Scientist: The target is a response regulator receiver domain-containing protein from Cupriavidus.

Target sequence: MPSTAAQPLTTPTTTPASASSPAAGWPRIVVADDHPFCLMALEQELRAAIDCEIVSCEHGHAAWAALRARPAAMLLTDLDLPGMDGLTLARSIRNLEQRDDTPRLPIVAVTATAAGEKAQACLTAGIDVVLQKPVTAAMLGGVLGELL

Starting minibinder: HIRYFRWRLTIFLPEGDEEFEFPAPESVSGEAVAEKLAERMARSRYLVDTRIEAQLVNLQTGEAYRVIVYKDWDEDGENATATPFVEKLPPLN

Co-folded model of the target and the binder:
């Protein structure tokens, strides 16, 4: 009685593959800052600190979309992003990680001021490190060594 | 082993100049750096003046550029046609 109307189509494609890590992949770092020259400066300092793939975003929704599209090794985010600000972005990431039981993404905030209230809010949102602008390659090298 | 120049961009604004320093590899020409900055100035929604002038200087060599962007905003003020210019300057100091 087997009606085999559905032939399993094995496309005999190779398969193996186990998600081997992206083989030659440099770490993918998402950078979010709505000030175009702060963003450019941060990109350039990061390139000077490490070989990496940089995804640059001018607002929080773009950063969120980039993080959902592909795994990243780190997020560097300004706190004062339009729309989805940096604290909201961090909370959303942490909630998703908990729901999906995925590894913790290192999150670094970059800010023009180091006010104490911002430090507590960053901690509560799940941000790992706060750096004060201007950010240099030396500062980034230290953070990369600590978090990666 | 990549070697880097440090560049300074100064954007001249009525409310006060803004300065940014950043590294770029020595293999990237100053003209290429200036052209990339001009593109960012042209697309910026935060630089809204109809004429924006900046100076780019290599802090190690004195190589310098003037960047000027003209913006012609539409009637709604939401979009601009931007026209960038880059001019190499005599070296500074």
């Amino acid at each position: 009685m087997p009606s085999t109307a559905a032939q399993p189509l094995t496309t005999p494609t190779t398969t193996p593959a186990s998600a081997s890590s992206p083989a030659a992949g440099w770490p993918r770092i998402v950078v979010a800052d709505d000030h175009p020259f702060c963003l450019m400066a941060l990109e350039q300092e990061l390139r000077a600190a490490i070989d990496c793939e940089i995804v640059s975003c001018e607002h929080g929704h773009a950063a969120w979309a980039a993080l959902r599209a592909r795994p990243a090794a780190m997020l560097l985010t300004d706190l004062d992003l339009p729309g989805m600000d940096g604290l909201t972005l961090a909370r959303s990431i942490r909630n998703l990680e908990q729901r999906d039981d995925t590894p913790r993404l290192p999150i670094v905030a970059v800010t023009a001021t180091a006010a104490g209230e911002k430090a507590q809010a960053c901690l509560t949102a799940g941000i790992d490190v706060v750096l004060q602008k201007p950010v240099t390659a030396a500062m980034l090298g230290g953070v990369l060594g600590e978090l990666l | 082993h990549i070697r880097y120049f440090r560049w300074r961009l100064t954007i001249f604004l009525p409310e006060g100049d803004e300065e940014f320093e950043f590294p770029a590899p020595e293999s990237v020409s100053g003209e290429a750096v200036a052209e990339k900055l001009a593109e960012r100035m042209a697309r910026s929604r935060y630089l809204v003046d109809t004429r924006i002038e900046a100076q780019l200087v290599n802090l190690q060599t004195g190589e310098a550029y003037r960047v000027i962007v003209y913006k012609d905003w539409d009637e709604d003020g939401e979009n601009a046609t931007a026209t960038p210019f880059v001019e190499k300057l005599p070296p500074l100091n």

Colleague: Every structure and outcome here comes from computed predictions of the interface, not from measurement.

Scientist: What do the binder edits Y4F, L9M and R40Y do together?

Colleague: The variant is predicted to bind far worse than the start. On the binder's first strand, Y4 rests on target A48 and L9 on target F37. Helix residue R40 lies against target F37 and M40 and forms a salt bridge with target E43. The variant cannot be placed reliably, so its contacts are unknown.

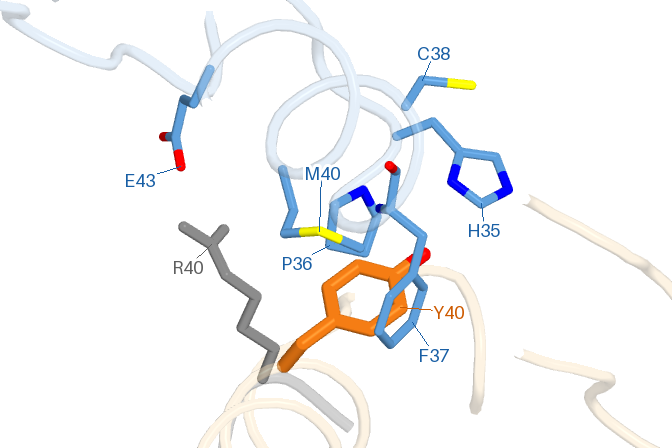
R40Y overlaid on the earlier pose near target F37, M40 and E43, with the old side chain gray, the new one orange and target residues blue. In every panel, a dashed line is a polar contact in that particular model; the text goes by what most predictions agree on, which may be fewer bonds.

Scientist: What about E21D, F22Y, M41W and Y46N?

Colleague: That set ranks far worse, with no dependable binding position. In the starting design, F22 on the second strand covers target M40, A41 and Q44, helix residue M41 meets target F37, and loop residue Y46 meets target P36. Added bulk or polarity could spoil this packing.

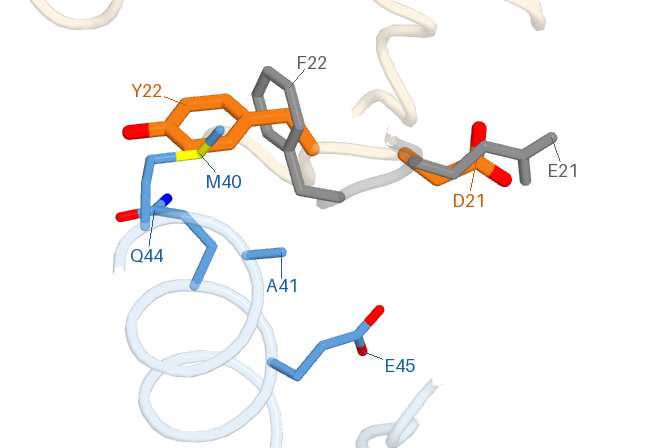
F22Y and E21D overlaid on the earlier pose beside target M40, A41, Q44 and E45.

Scientist: And P23S, R40T, R45S and Y46K?

Colleague: They give a far poorer predicted binder whose placement is uncertain. Binder R45 has no stable contact, but the other three positions do, including P23 on the second strand, which nestles against target Q44, E45 and A48. No single edit can be blamed.

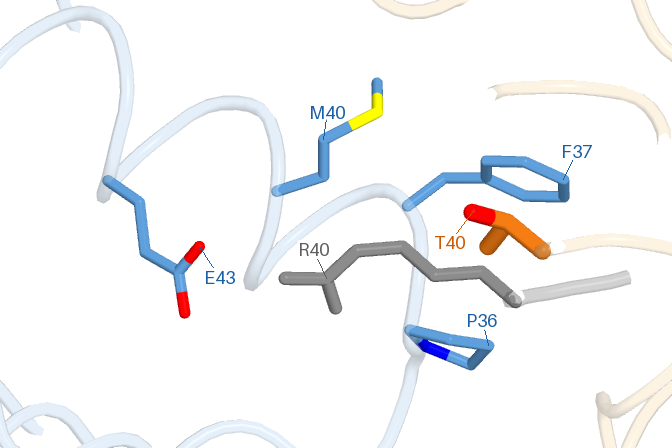
R40T with target P36, F37, M40 and E43.

Scientist: How does the step with I11V, P23N and K88R fare?

Colleague: It ranks far worse, so the start remains the current lead. It shortens I11, which touches target F37 from the first strand, and replaces the rigid P23 ring. Binder K88 has no steady partner. Without a trustworthy pose, the cause stays open.

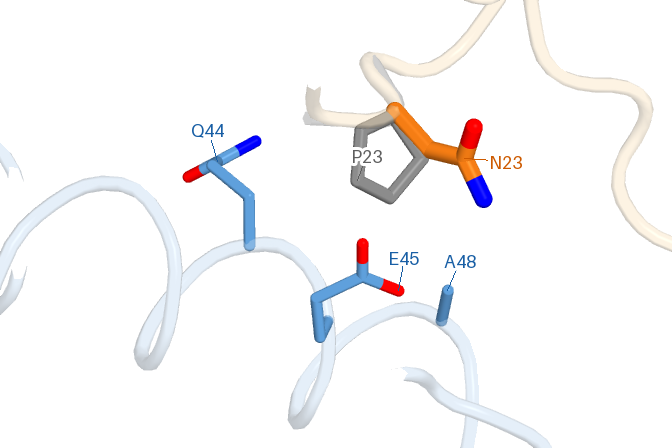
P23N overlaid on the earlier pose near target Q44, E45 and A48.

Scientist: What does R40I do alone?

Colleague: It makes a better predicted binder and becomes the current lead. The salt bridge to target E43 goes, but isoleucine keeps the packing against target F37 and M40, and the binder shifts position. A compact hydrophobic side chain probably suits this nonpolar patch better than a long, charged one.

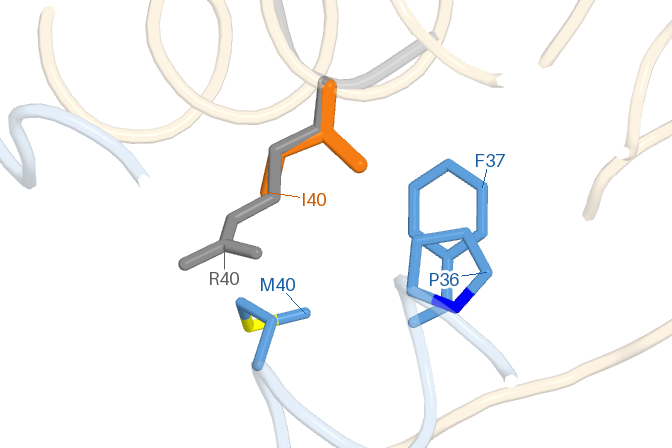
R40I near target P36, F37 and M40, with the old binder overlaid on the new pose.

Scientist: And M41L, next door on the helix?

Colleague: Predicted binding is far worse, so M41 stays. Methionine lies against target F37, whereas the leucine variant has no convincing pose. Both are hydrophobic, which suggests that shape matters: a flexible, unbranched chain may fit where a branched one cannot.

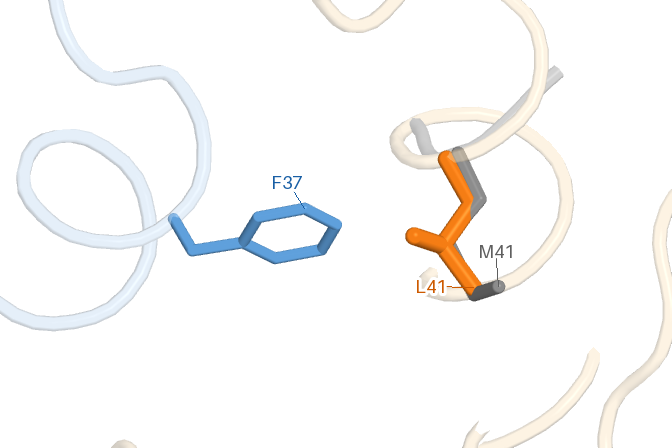
M41L overlaid on the earlier pose beside target F37.

Scientist: What happens with L37V, Y46K and F85Y?

Colleague: The design ranks better, and all three edits carry forward. In the loop, Y46 had been touching target H35 and P36, with a hydrogen bond to the histidine. Lysine keeps the proline contact and forms a salt bridge with target D34. On the helix, V37 retains target F37 but loses target M40, while binder position 85 has no steady contact either way. The new charge pair may help, though it is not tested alone.

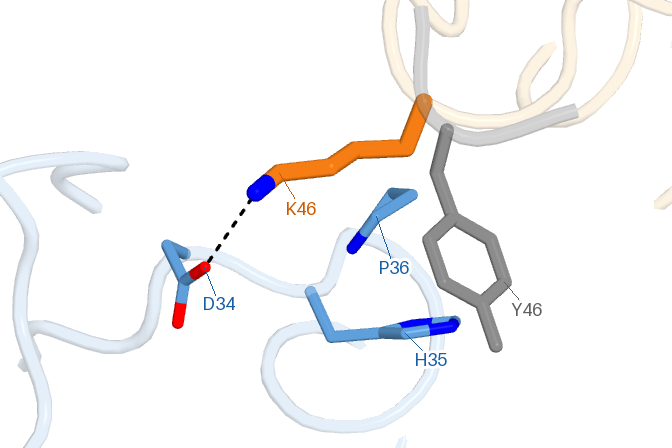
Y46K with target D34, H35 and P36.

Scientist: Suppose that design takes L9I, E18Y and K46A.

Colleague: It is predicted to bind far worse, and its pose is unresolved. Alanine cannot keep the salt bridge to target D34. The other edits alter L9 beside target F37 and replace E18, which hydrogen-bonds to target H35 from the second strand. Any of these could matter.

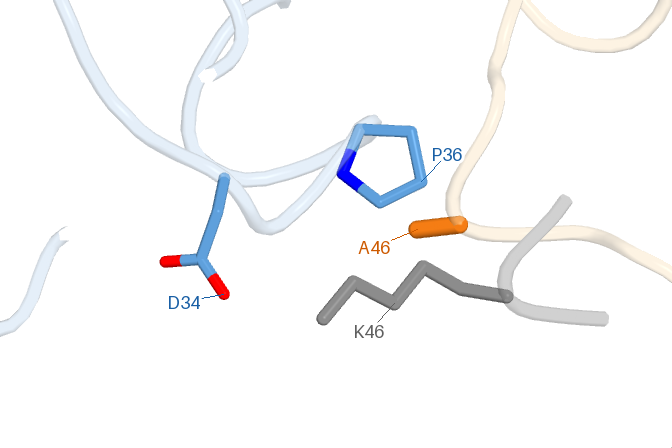
K46A with target D34 and P36.

Scientist: What about R6A, E18Y, F20Q and E21M, all on the strands?

Colleague: This is a far poorer predicted binder. In the current lead, R6 forms a salt bridge with target E45, and F20 sits against target H35, F37 and C38. No reliable pose emerges, but losing both a charge pair and a well-packed aromatic ring is plausibly costly.

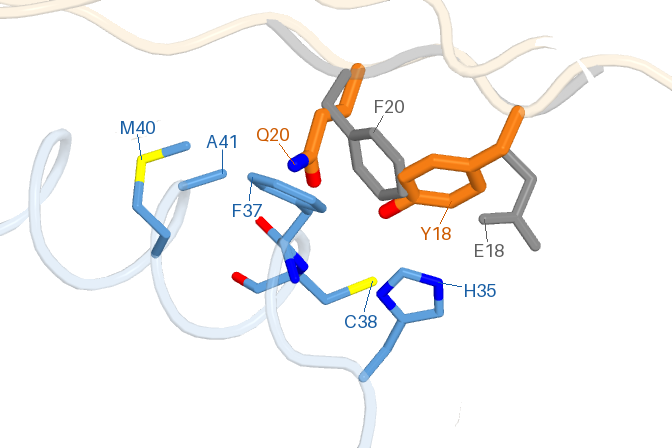
F20Q and E18Y overlaid on the earlier pose near target H35, F37 and C38.

Scientist: How do R6E, K46R and L47R compare?

Colleague: Together they rank far worse. Binder R46 preserves the salt bridge to target D34. However, E6 puts a negative charge near target E45, and arginine at binder loop position 47 loses leucine's contact with target F37. Those two edits look the likelier causes.

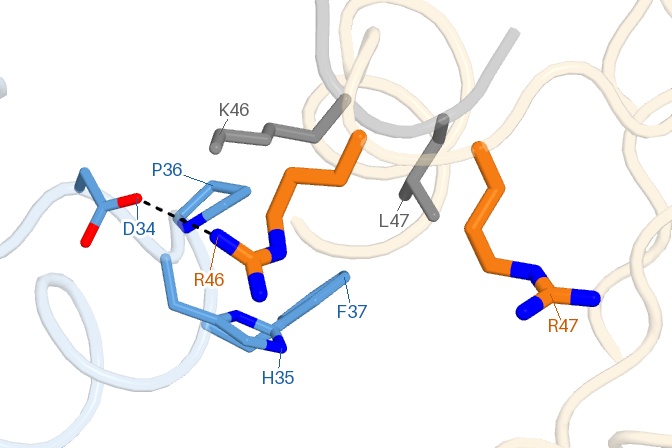
Binder K46R and L47R with target D34, H35, P36 and F37.

Scientist: And R6E by itself?

Colleague: It is predicted to bind worse than the current lead. The salt bridge with target E45 gives way to two neighbouring acids, which presumably repel, and the binder moves. The drop is smaller than in the previous step, suggesting that the loop edits added their own cost.

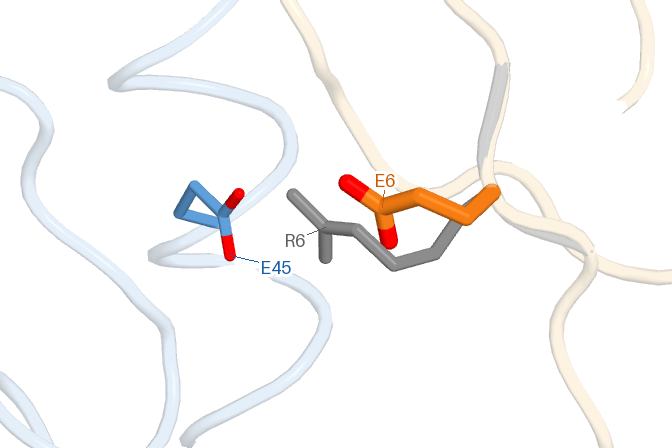
R6E near target E45, with the old binder overlaid on the new pose.

Scientist: What comes of T10I, I11V, P23T and K46Y?

Colleague: A far poorer predicted binder. V11 still reaches target F37, and binder position 10 has no lasting contact before or after. T23 trades proline's packing for a backbone hydrogen bond to target E45, while Y46 keeps neither of lysine's contacts, target D34 and P36. Both ends of the interface appear to loosen.

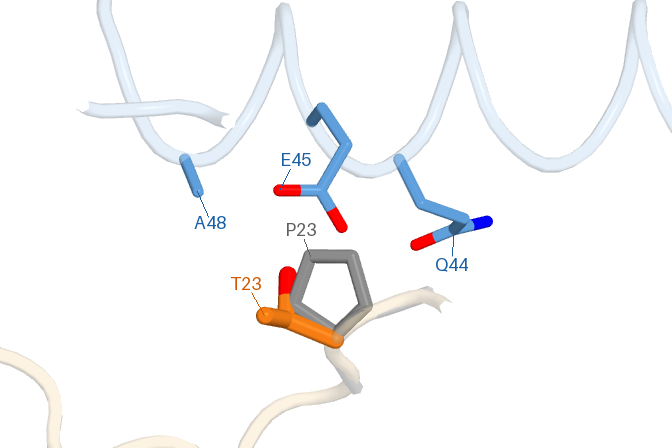
P23T near target Q44, E45 and A48, with the old binder overlaid on the new pose.

Scientist: What does P23H do on its own?

Colleague: It ranks far worse. Histidine touches target Q44 and makes a backbone hydrogen bond to it, but gives up target E45 and A48. Elsewhere, Y4 loses target A48, R6 its salt bridge to target E45, and F22 its contact with target A41. The compact proline seems to let this whole region sit close to the target helix.

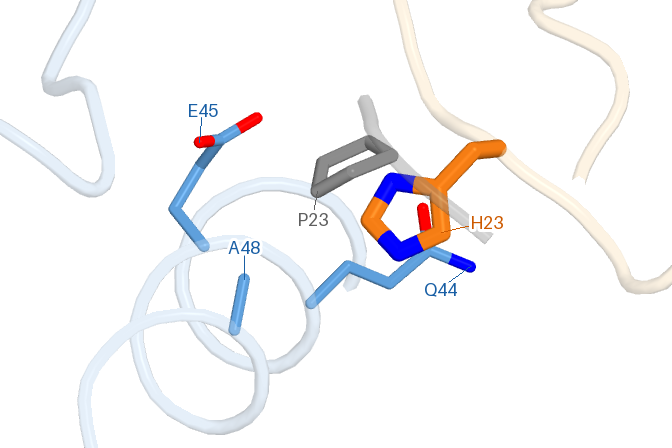
P23H with target Q44, E45 and A48.

Scientist: How about L9Y, E18L, E21V and I40L?

Colleague: That variant is predicted to bind far worse and has no settled placement. L18 cannot make glutamate's hydrogen bond to target H35, and the L9 and I40 edits reshape the surface around target F37. Binder E21 only grazes target A41 and E45, so it may matter less.

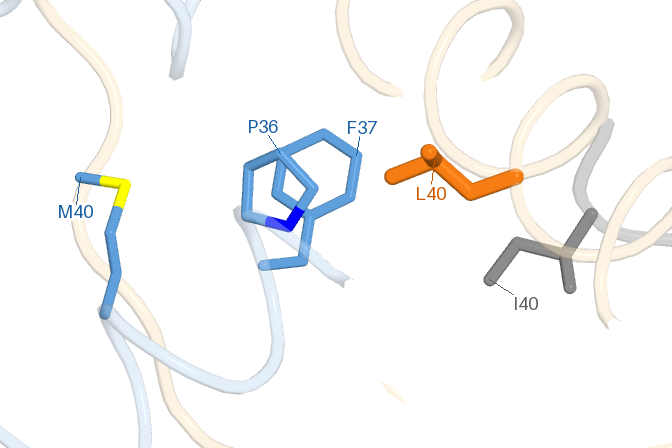
I40L with target P36, F37 and M40.

Scientist: And the step with I11V, V37I, K46Y and L47Y?

Colleague: It is predicted to bind better and becomes the current lead. V11 and I37 both maintain contact with target F37. Y46 gives up the salt bridge to target D34 and lies against target H35 and P36. Y47 covers target P36 as well as F37, where leucine reached only the latter. Broader aromatic packing may outweigh the lost charge pair, but I11V and K46Y also appeared in a far poorer variant, so context matters.

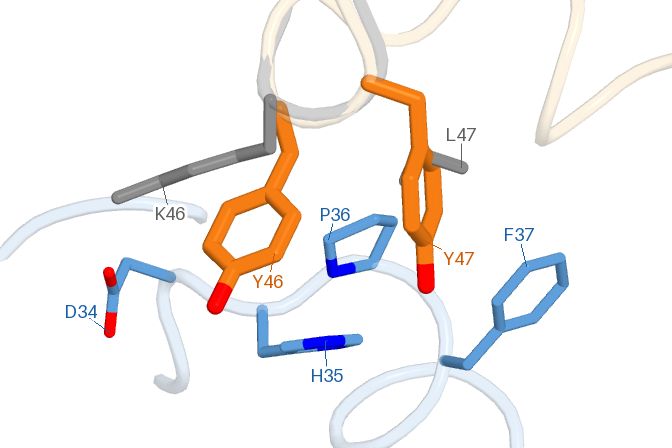
K46Y and L47Y with target D34, H35, P36 and F37.

Scientist: From there, what do E18Y, I37L and Y46F do?

Colleague: They rank far worse, leaving no credible pose. They replace the glutamate bonded to target H35, change the branching beside target F37 and remove the Y46 hydroxyl. Every variant replacing E18 has fared badly, though always alongside other edits.

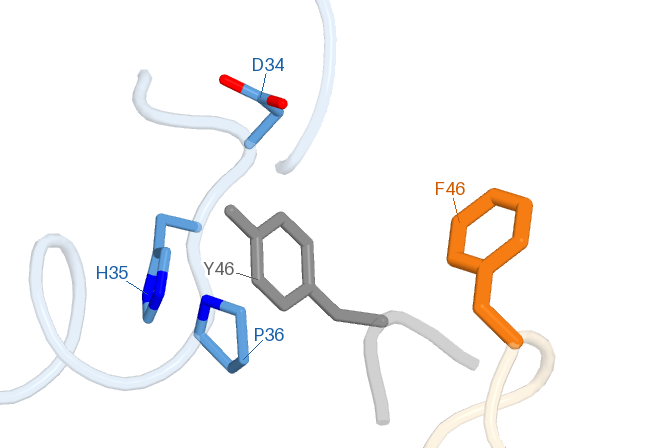
Y46F overlaid on the earlier pose near target D34, H35 and P36.

Scientist: What about P23S, I37V and Y85R?

Colleague: The result is a poorer predicted binder, so the edits are dropped. V37 still meets target F37, and R85 finds no steady partner. S23 hydrogen-bonds to target E45 through both backbone and side chain, and Y47 gains a hydrogen bond to target H35. These gains may not repay the loss of proline's packing.

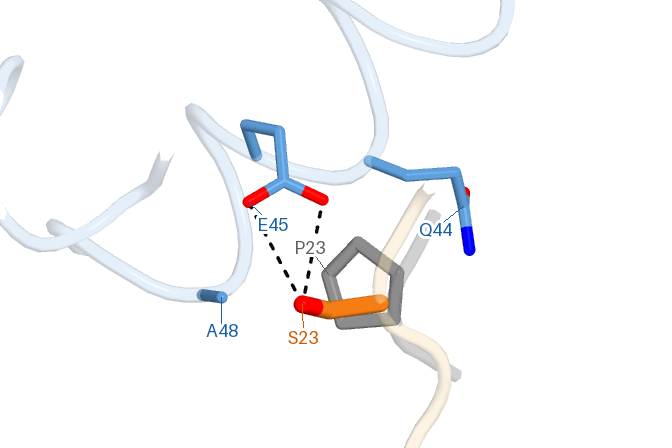
P23S with target Q44, E45 and A48.

Scientist: Which design is best overall?

Colleague: The current lead, which ranks far better than the start. Its net edits are I11V, L37I, R40I, L47Y and F85Y, with position 46 back at tyrosine.

Final sequence: HIRYFRWRLTVFLPEGDEEFEFPAPESVSGEAVAEKIAEIMARSRYYVDTRIEAQLVNLQTGEAYRVIVYKDWDEDGENATATPYVEKLPPLN

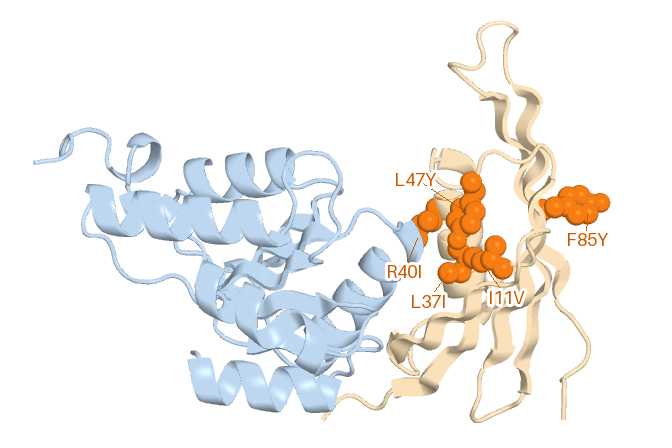
The whole final complex, with the target pale blue, the binder pale orange and side chains that differ from the start as orange spheres.

Scientist: So what does this target want from a binder?

Colleague: The predictions favor a hydrophobic pocket around target F37, built from binder L9, V11, F20, I37, I40, M41 and Y47. Single edits support isoleucine over arginine at 40 and methionine over leucine at 41. At the edge, the favored design sets Y46 and Y47 against target P36 and hydrogen-bonds E18 to target H35.

Along the target helix, the predictions favor compact P23 and a positive R6 opposite target E45, with aromatic F22 and Y4 packing nearby. They disfavor an acid at binder position 6 and trading the P23 ring for hydrogen bonds. Less certainly, because the edits came in groups, they also disfavor replacing E18 or putting polar glutamine at binder position 20 or charged arginine at 47.